# Mutating a minibinder against a DUF6285 protein

The target was a DUF6285 domain-containing protein from Alcaligenaceae, possibly a single domain of it. Its binding site was mostly helical, mixing hydrophobic side chains with charged ones, chiefly arginine and lysine.

Target sequence: MNNRPYGNELLHAARQALLDGLLPLLPADRTYDALMIANAMAIAARELESRGWPDDRVNDQIARFYRDLGLGDAGASEAGLALKIRNRLIDKSQYPRLRVLLLAMTREKLAISNPKHLRK

Starting minibinder: MEIFKDEDDKQNGALRILLILALAVSNSGIRLSPKEVKEMVEEMKELTGDKEIIELAELLAKEYINKNQ

The predicted pose of the binder on its target:
Amino acid sequence: MNNRPYGNELLHAARQALLDGLLPLLPADRTYDALMIANAMAIAARELESRGWPDDRVNDQIARFYRDLGLGDAGASEAGLALKIRNRLIDKSQYPRLRVLLLAMTREKLAISNPKHLRK
Amino acid sequence: MEIFKDEDDKQNGALRILLILALAVSNSGIRLSPKEVKEMVEEMKELTGDKEIIELAELLAKEYINKNQ
């Protein structure tokens, strides 16, 4: 389980509170400023997400999988992997390797997230 | 959630569902309702007979629902 909340998650929460709770209360001539602040929060959150999220071990496994397939370094993250699978960018001959990767990643996440399962 | 036409498409869909469930359990940026999670597991079972993948998807779904009640 990732430790929470992270800076990017705090920024998304603050942005949501601004847009949902504060923006409707502002005078019309302050609406643009609030939207620009919310956008700045979203940009900062995306930058934090790209700087090495706490699951770097998983990202390293994905990057290695990409190198084994001859893929570039782009998108060596769980979200990037999901996008490649969705877009059919992983050849079907590689599905056995992808399965091995995904099972390993999943078991690691479950061991962290649910220690009770491991004791059973 | 997707239309799958052949066995390769079905395997792709099953692997994708497993990854999305794993991401949801570990990443607060993914929000799924209990209904959506249960539907994803049922779709997984229609896409693959791979009992190991199905078992892990069920465990992920159970963990996600328990954490987000």
């Amino acid at each position: 389980m990732n430790n929470r909340p992270y800076g990017n998650e705090l920024l998304h929460a603050a942005r949501q509170a601004l847009l949902d709770g504060l923006l409707p209360l502002l005078p019309a001539d302050r609406t643009y400023d609030a939207l620009m602040i919310a956008n700045a929060m979203a940009i900062a959150a995306r930058e934090l997400e790209s700087r090495g999220w706490p699951d770097d071990r998983v990202n390293d496994q994905i990057a290695r999988f990409y190198r084994d397939l001859g893929l570039g370094d782009a998108g060596a993250s769980e979200a990037g992997l999901a996008l490649k699978i969705r877009n059919r960018l992983i050849d079907k001959s590689q599905y056995p390797r992808l399965r091995v990767l995904l099972l390993a990643m999943t078991r690691e996440k479950l061991a962290i997230s649910n220690p009770k399962h491991l004791r059973k | 959630m997707e239309i799958f036409k052949d066995e390769d498409d079905k395997q792709n869909g099953a692997l994708r569902i497993l990854l999305i469930l794993a991401l949801a359990v570990s990443n607060s940026g993914i929000r799924l309702s209990p209904k959506e999670v249960k539907e994803m597991v049922e779709e997984m079972k229609e896409l693959t007979g791979d009992k190991e993948i199905i078992e892990l998807a069920e465990l992920l779904a159970k963990e996600y629902i328990n954490k987000n009640q």

The 69-residue binder met the site mainly through its first and third helices. Every structure and binding effect here was computed, so each is a plausible estimate and none a measurement. Each mutant was compared with the working design, the best so far. Mutated positions always belong to the binder.

## E52W

In helix 3, E52 formed salt bridges with target R99 and R107 and touched L103. Judged against the working design, tryptophan was predicted to bind less well. The mutant had no reliable placement, probably because a neutral ring could not replace those charge pairs.

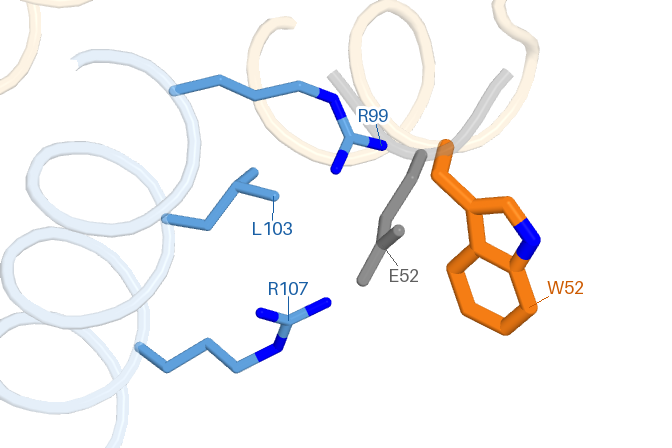
E52W overlaid on the earlier pose near target R99, L103 and R107, with the old side chain gray, the new one orange and target residues blue. In every panel, a dashed line is a polar contact in that particular model; a bond that most other predictions lack is treated as absent in the text.

## E63D

Further along helix 3, E63 hydrogen-bonded to and rested against target S113 and N114. With aspartate there, predicted binding was about the same. The shorter acid kept only the S113 hydrogen bond, suggesting that reaching N114 added little.

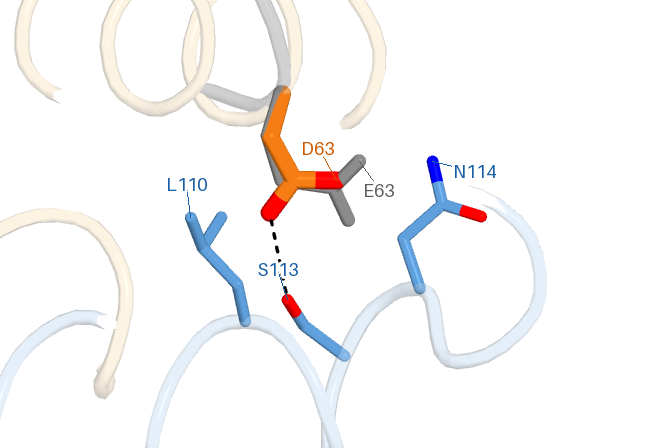
E63D with target L110, S113 and N114.

## F4W

The loop residue F4 made no steady contact with the target. The prediction for F4W was essentially unchanged binding. Tryptophan only grazed target R88, apparently too lightly to matter.

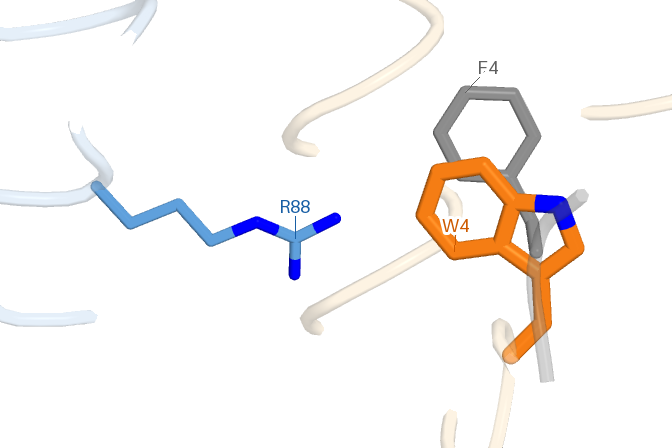
F4W with target R88.

## D9S and E63Q

D9, in helix 1, formed a salt bridge with target R88, while E63 met target S113 and N114. Once both were neutral, expected affinity was lower, and no dependable pose emerged. Losing negative charge against a basic site was a plausible cause, but neither mutation could be blamed individually.

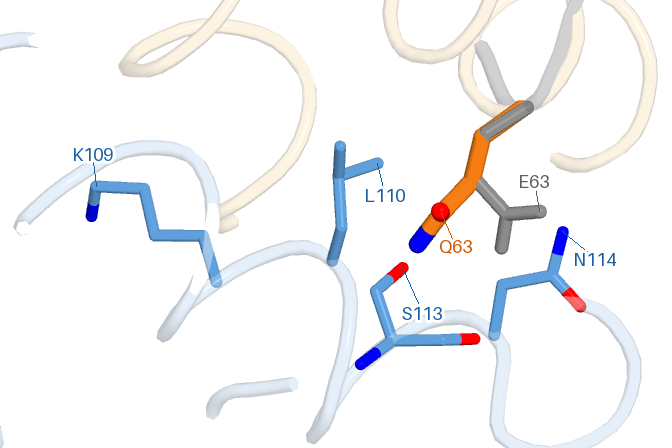
E63Q overlaid on the earlier pose near target K109, L110, S113 and N114.

## R16V

R16, in helix 1, lay against target I85 and R86, bringing two positive charges close together. The valine mutant roughly matched the working design in predicted binding. V16 touched only I85 and the pose shifted: binder L19 reached target E78, while binder E63 lost its hydrogen bond to target S113. Relief from repulsion may have been offset by lost contacts.

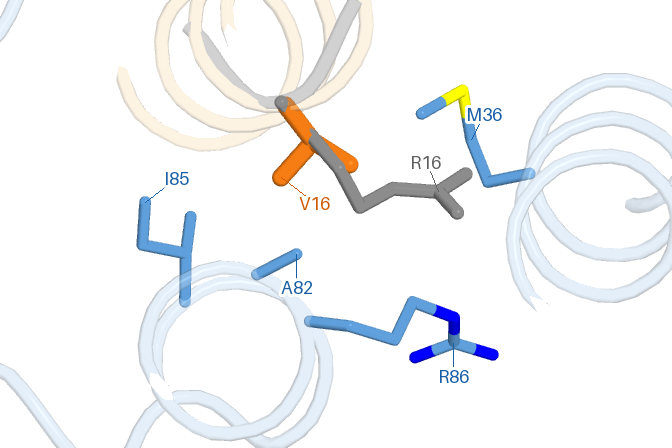
R16V with target A82, I85 and R86.

## L19R

L19, in helix 1, nestled against target L81, A82 and L102. Arginine conferred weaker predicted binding and left the placement uncertain. Burying a charge among these hydrophobic groups was probably too costly.

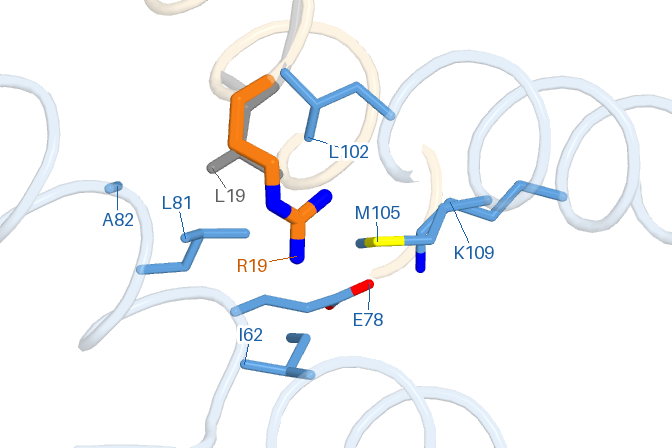
L19R overlaid on the earlier pose near target E78, L81, A82 and L102.

## D50N

The loop residue D50 formed a salt bridge with target R99. With asparagine in its place, modelled binding was compromised, and the binder found no convincing pose. Because the two side chains are nearly the same size, the charge itself seemed to matter.

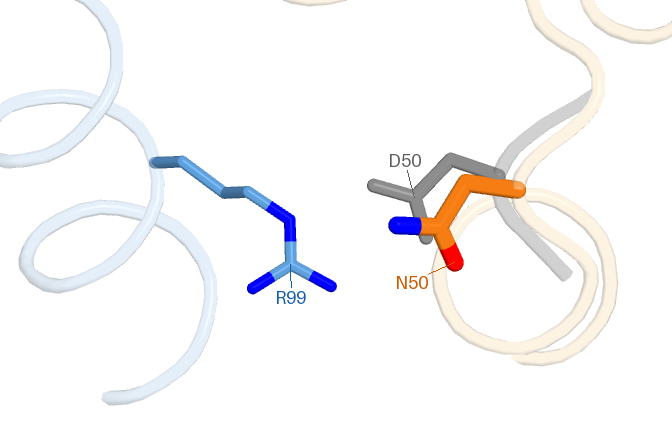
D50N overlaid on the earlier pose near target R99.

## N12Y

N12, in helix 1, touched target I85 and Y95, hydrogen-bonding to the backbone of the former and to the latter. The prediction for N12Y was improved binding, and this mutant became the working design.

Tyrosine gave up the Y95 hydrogen bond but kept the other contacts and also lay against target R88. Binder L19 now reached target I85 too. The broad ring probably covered more of this surface while still satisfying the backbone.

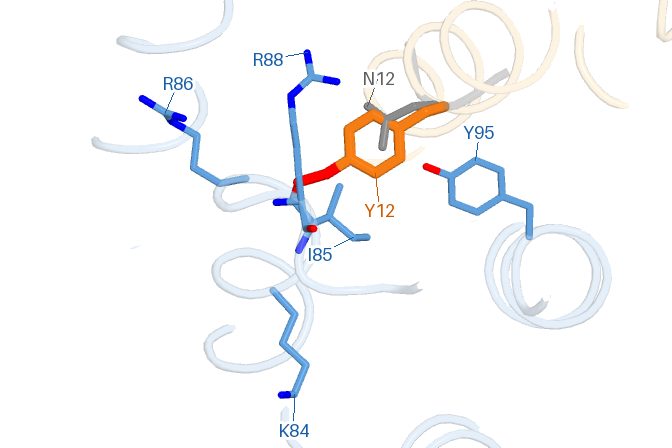
N12Y with target I85, R86, R88 and Y95.

## Y12D

Y12 now rested on target I85, R88 and Y95 and bonded to the I85 backbone. Once aspartate replaced it, expected affinity fell, and the pose became unreliable. Despite the nearby arginine, a small acid probably covered this patch poorly and was costly to strip of water.

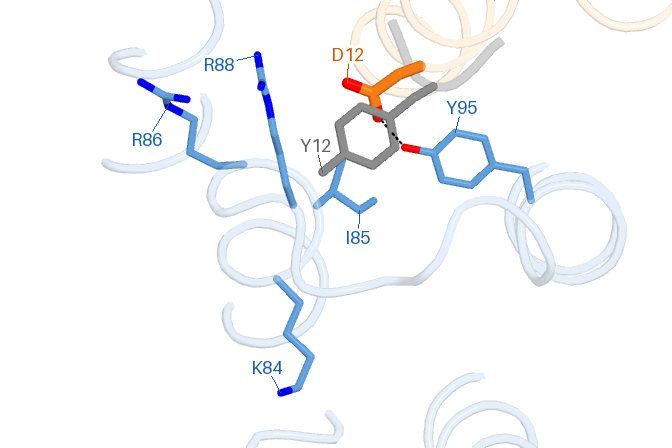
Y12D with target I85, R86, R88 and Y95.

## A22I and K35E

A22, in helix 1, touched target K109, whereas K35, in helix 2, had no steady target contact. The double mutant outperformed the working design in predicted binding, and both mutations were carried forward.

I22 reached target L102 and M105 as well as K109, while E35 stayed clear of the interface. Binder L15 gained packing with target Y95, and binder S26 lost its packing with K109. Better hydrophobic filling was a plausible explanation, although the charge reversal could also have contributed.

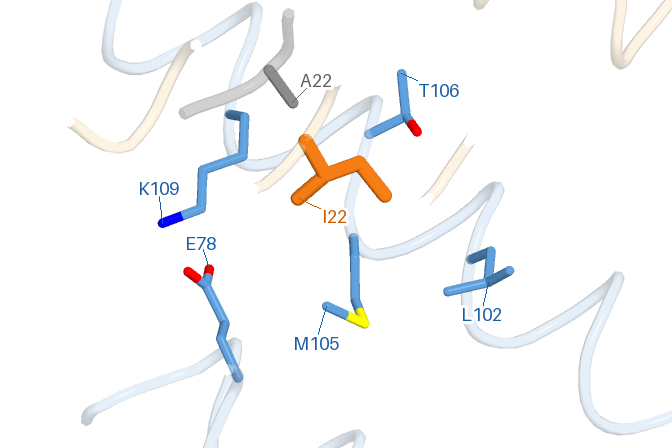
A22I with target L102, M105, T106 and K109.

## E52Y

E52 still paired with target R99 and R107 beside L103. Against the working design, tyrosine conferred much weaker predicted binding, with no trustworthy pose. As with tryptophan, an aromatic ring seemed a poor substitute for an acid between two arginines.

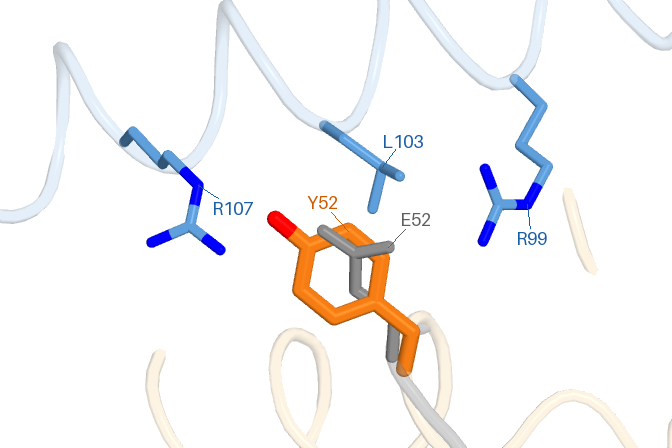
E52Y overlaid on the earlier pose near target R99, L103 and R107.

## I22V

I22 sat against target L102, M105 and K109. With valine, one carbon smaller, modelled binding was severely compromised.

V22 traded target L102 for T106. Binder S26 touched target K109 but no longer hydrogen-bonded to it, and binder E63 regained its bond to target S113. Reaching L102 may have mattered, but alanine had also missed it, and the contacts did not fully explain so large a drop.

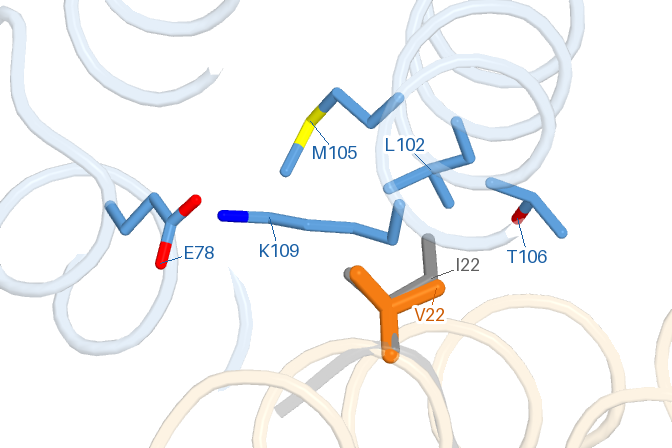
I22V with target L102, M105, T106 and K109.

## L23K and G29S

L23, in helix 1, leaned on target E78, and the loop residue G29 had no steady target contact. The prediction for the pair was weakened binding.

K23 touched target A82 and formed no salt bridge with E78. S29 stayed off the target, and binder S26 gained packing with target K109. Either an unpaired charge or a less flexible loop could have been responsible.

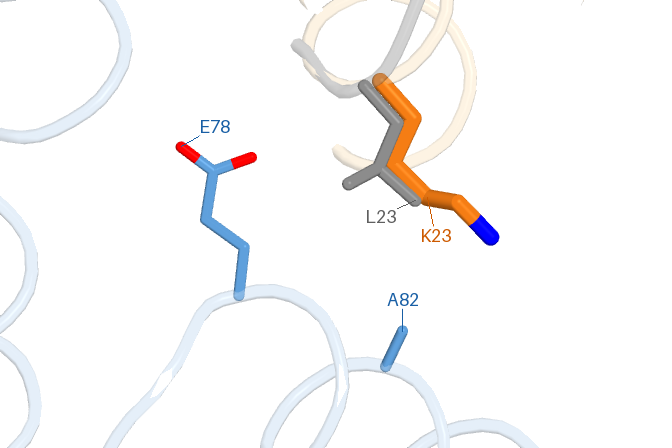
L23K with target E78 and A82.

## L18M and E52Y

L18, in helix 1, touched target L102, while E52 bridged target R99 and R107. Once both were replaced, expected affinity was far lower and the placement uncertain. E52Y alone had caused a large drop, so this mutant revealed little about methionine at position 18.

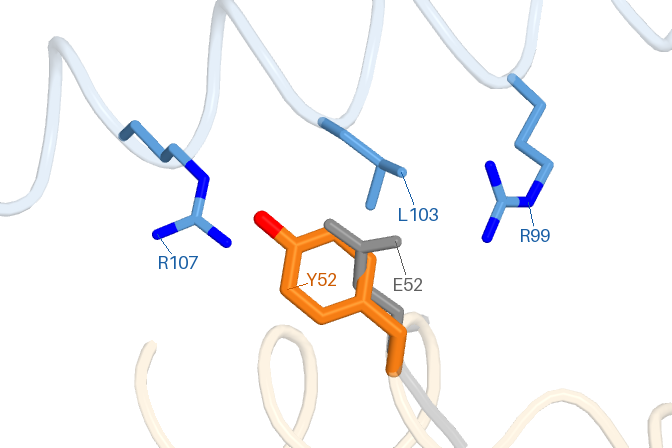
E52Y overlaid on the earlier pose near target R99, L103 and R107.

## L18E

Here L18, the neighbor of target L102, alone became glutamate. The working design remained the better predicted binder. E18 lost L102 and merely brushed target L103, although binder E63 regained its hydrogen bond to target S113. An acid apparently could not stand in for leucine-to-leucine packing.

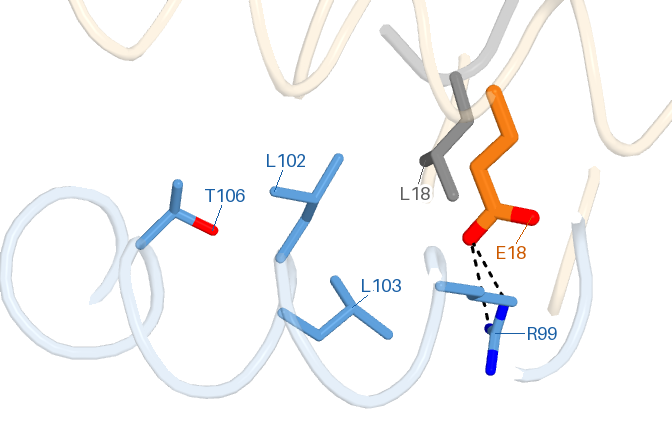
L18E with target R99, L102, L103 and T106.

## L19M

By now L19 contacted target A82, I85 and L102. Judged against the working design, methionine conferred much stronger predicted binding, and it was kept.

M19 left L102 but spanned target E78, L81, A82, I85 and M105. Binder Y12 gained a hydrogen bond to the target R86 backbone and binder L23 reached target A82, while binder I22 lost contact with target K109. Long and flexible like arginine, but uncharged, methionine probably fitted this largely hydrophobic pocket better than branched leucine.

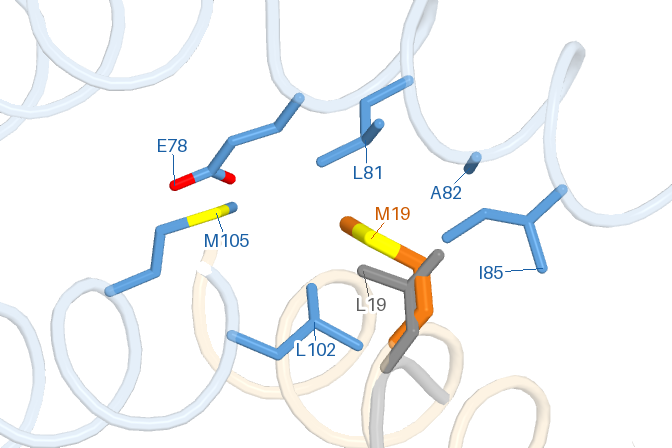
L19M with target E78, L81, A82, I85 and M105.

## L23I

L23 now lay against target E78 and A82. With isoleucine there, predicted binding barely moved. Both contacts remained, suggesting that this spot tolerated either branching pattern.

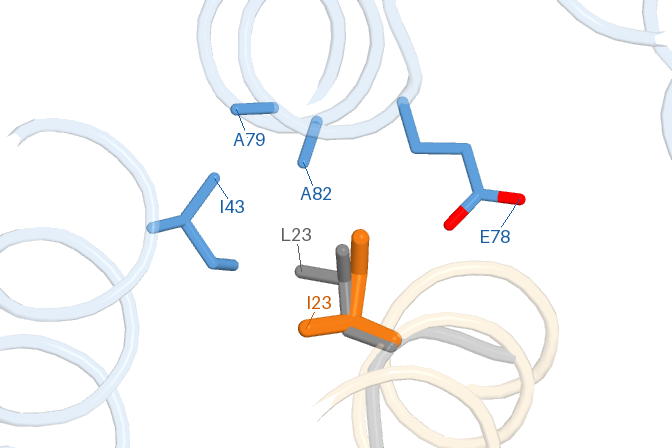
L23I with target E78, A79 and A82.

## I20T

I20, in helix 1, made no steady contact with the target. The prediction for I20T was roughly unchanged binding. Threonine made no steady contact either, which probably explained the tolerance.

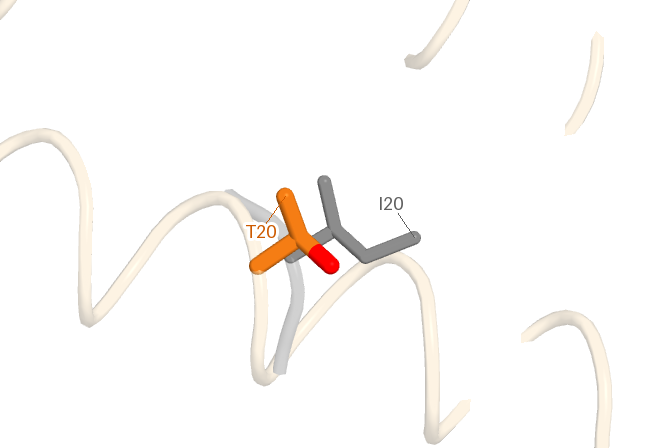
I20T, with no target residue close enough to be drawn.

## The final design

The best design carried N12Y, L19M, A22I and K35E. It was predicted to bind far better than the starting design, with a confidently modelled interface.

Final sequence: MEIFKDEDDKQYGALRILMILILAVSNSGIRLSPEEVKEMVEEMKELTGDKEIIELAELLAKEYINKNQ

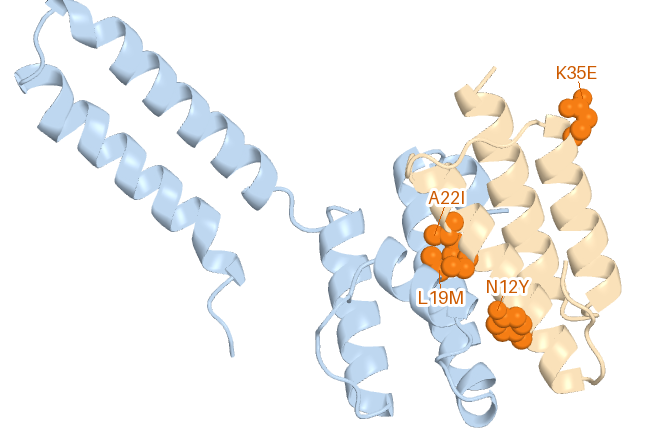
The final complex, with the target pale blue, the binder pale orange and side chains that differ from the start as orange spheres.

## What this target wants

The predictions favored a largely hydrophobic face on binder helix 1. Tyrosine at position 12 covered target I85, R88 and Y95 and bonded to the backbone. Methionine at 19 filled the pocket around target L81, A82, I85 and M105, while leucine at 18 and isoleucine at 22 met target L102. Binder L15 and L56 also lay against the target, but were never varied.

Around that core, the predictions favored acids facing the target's arginines: binder D50 against R99, and binder E52 against R99 and R107. Binder D9 paired with target R88, though it was never tested alone. The single mutations tried at binder positions 4, 16, 20, 23 and 63 made little difference.

The changes to avoid, by these predictions, were acids at binder positions 12 and 18, arginine at 19, shrinking 22 to valine, and removing the charge at 50 or 52.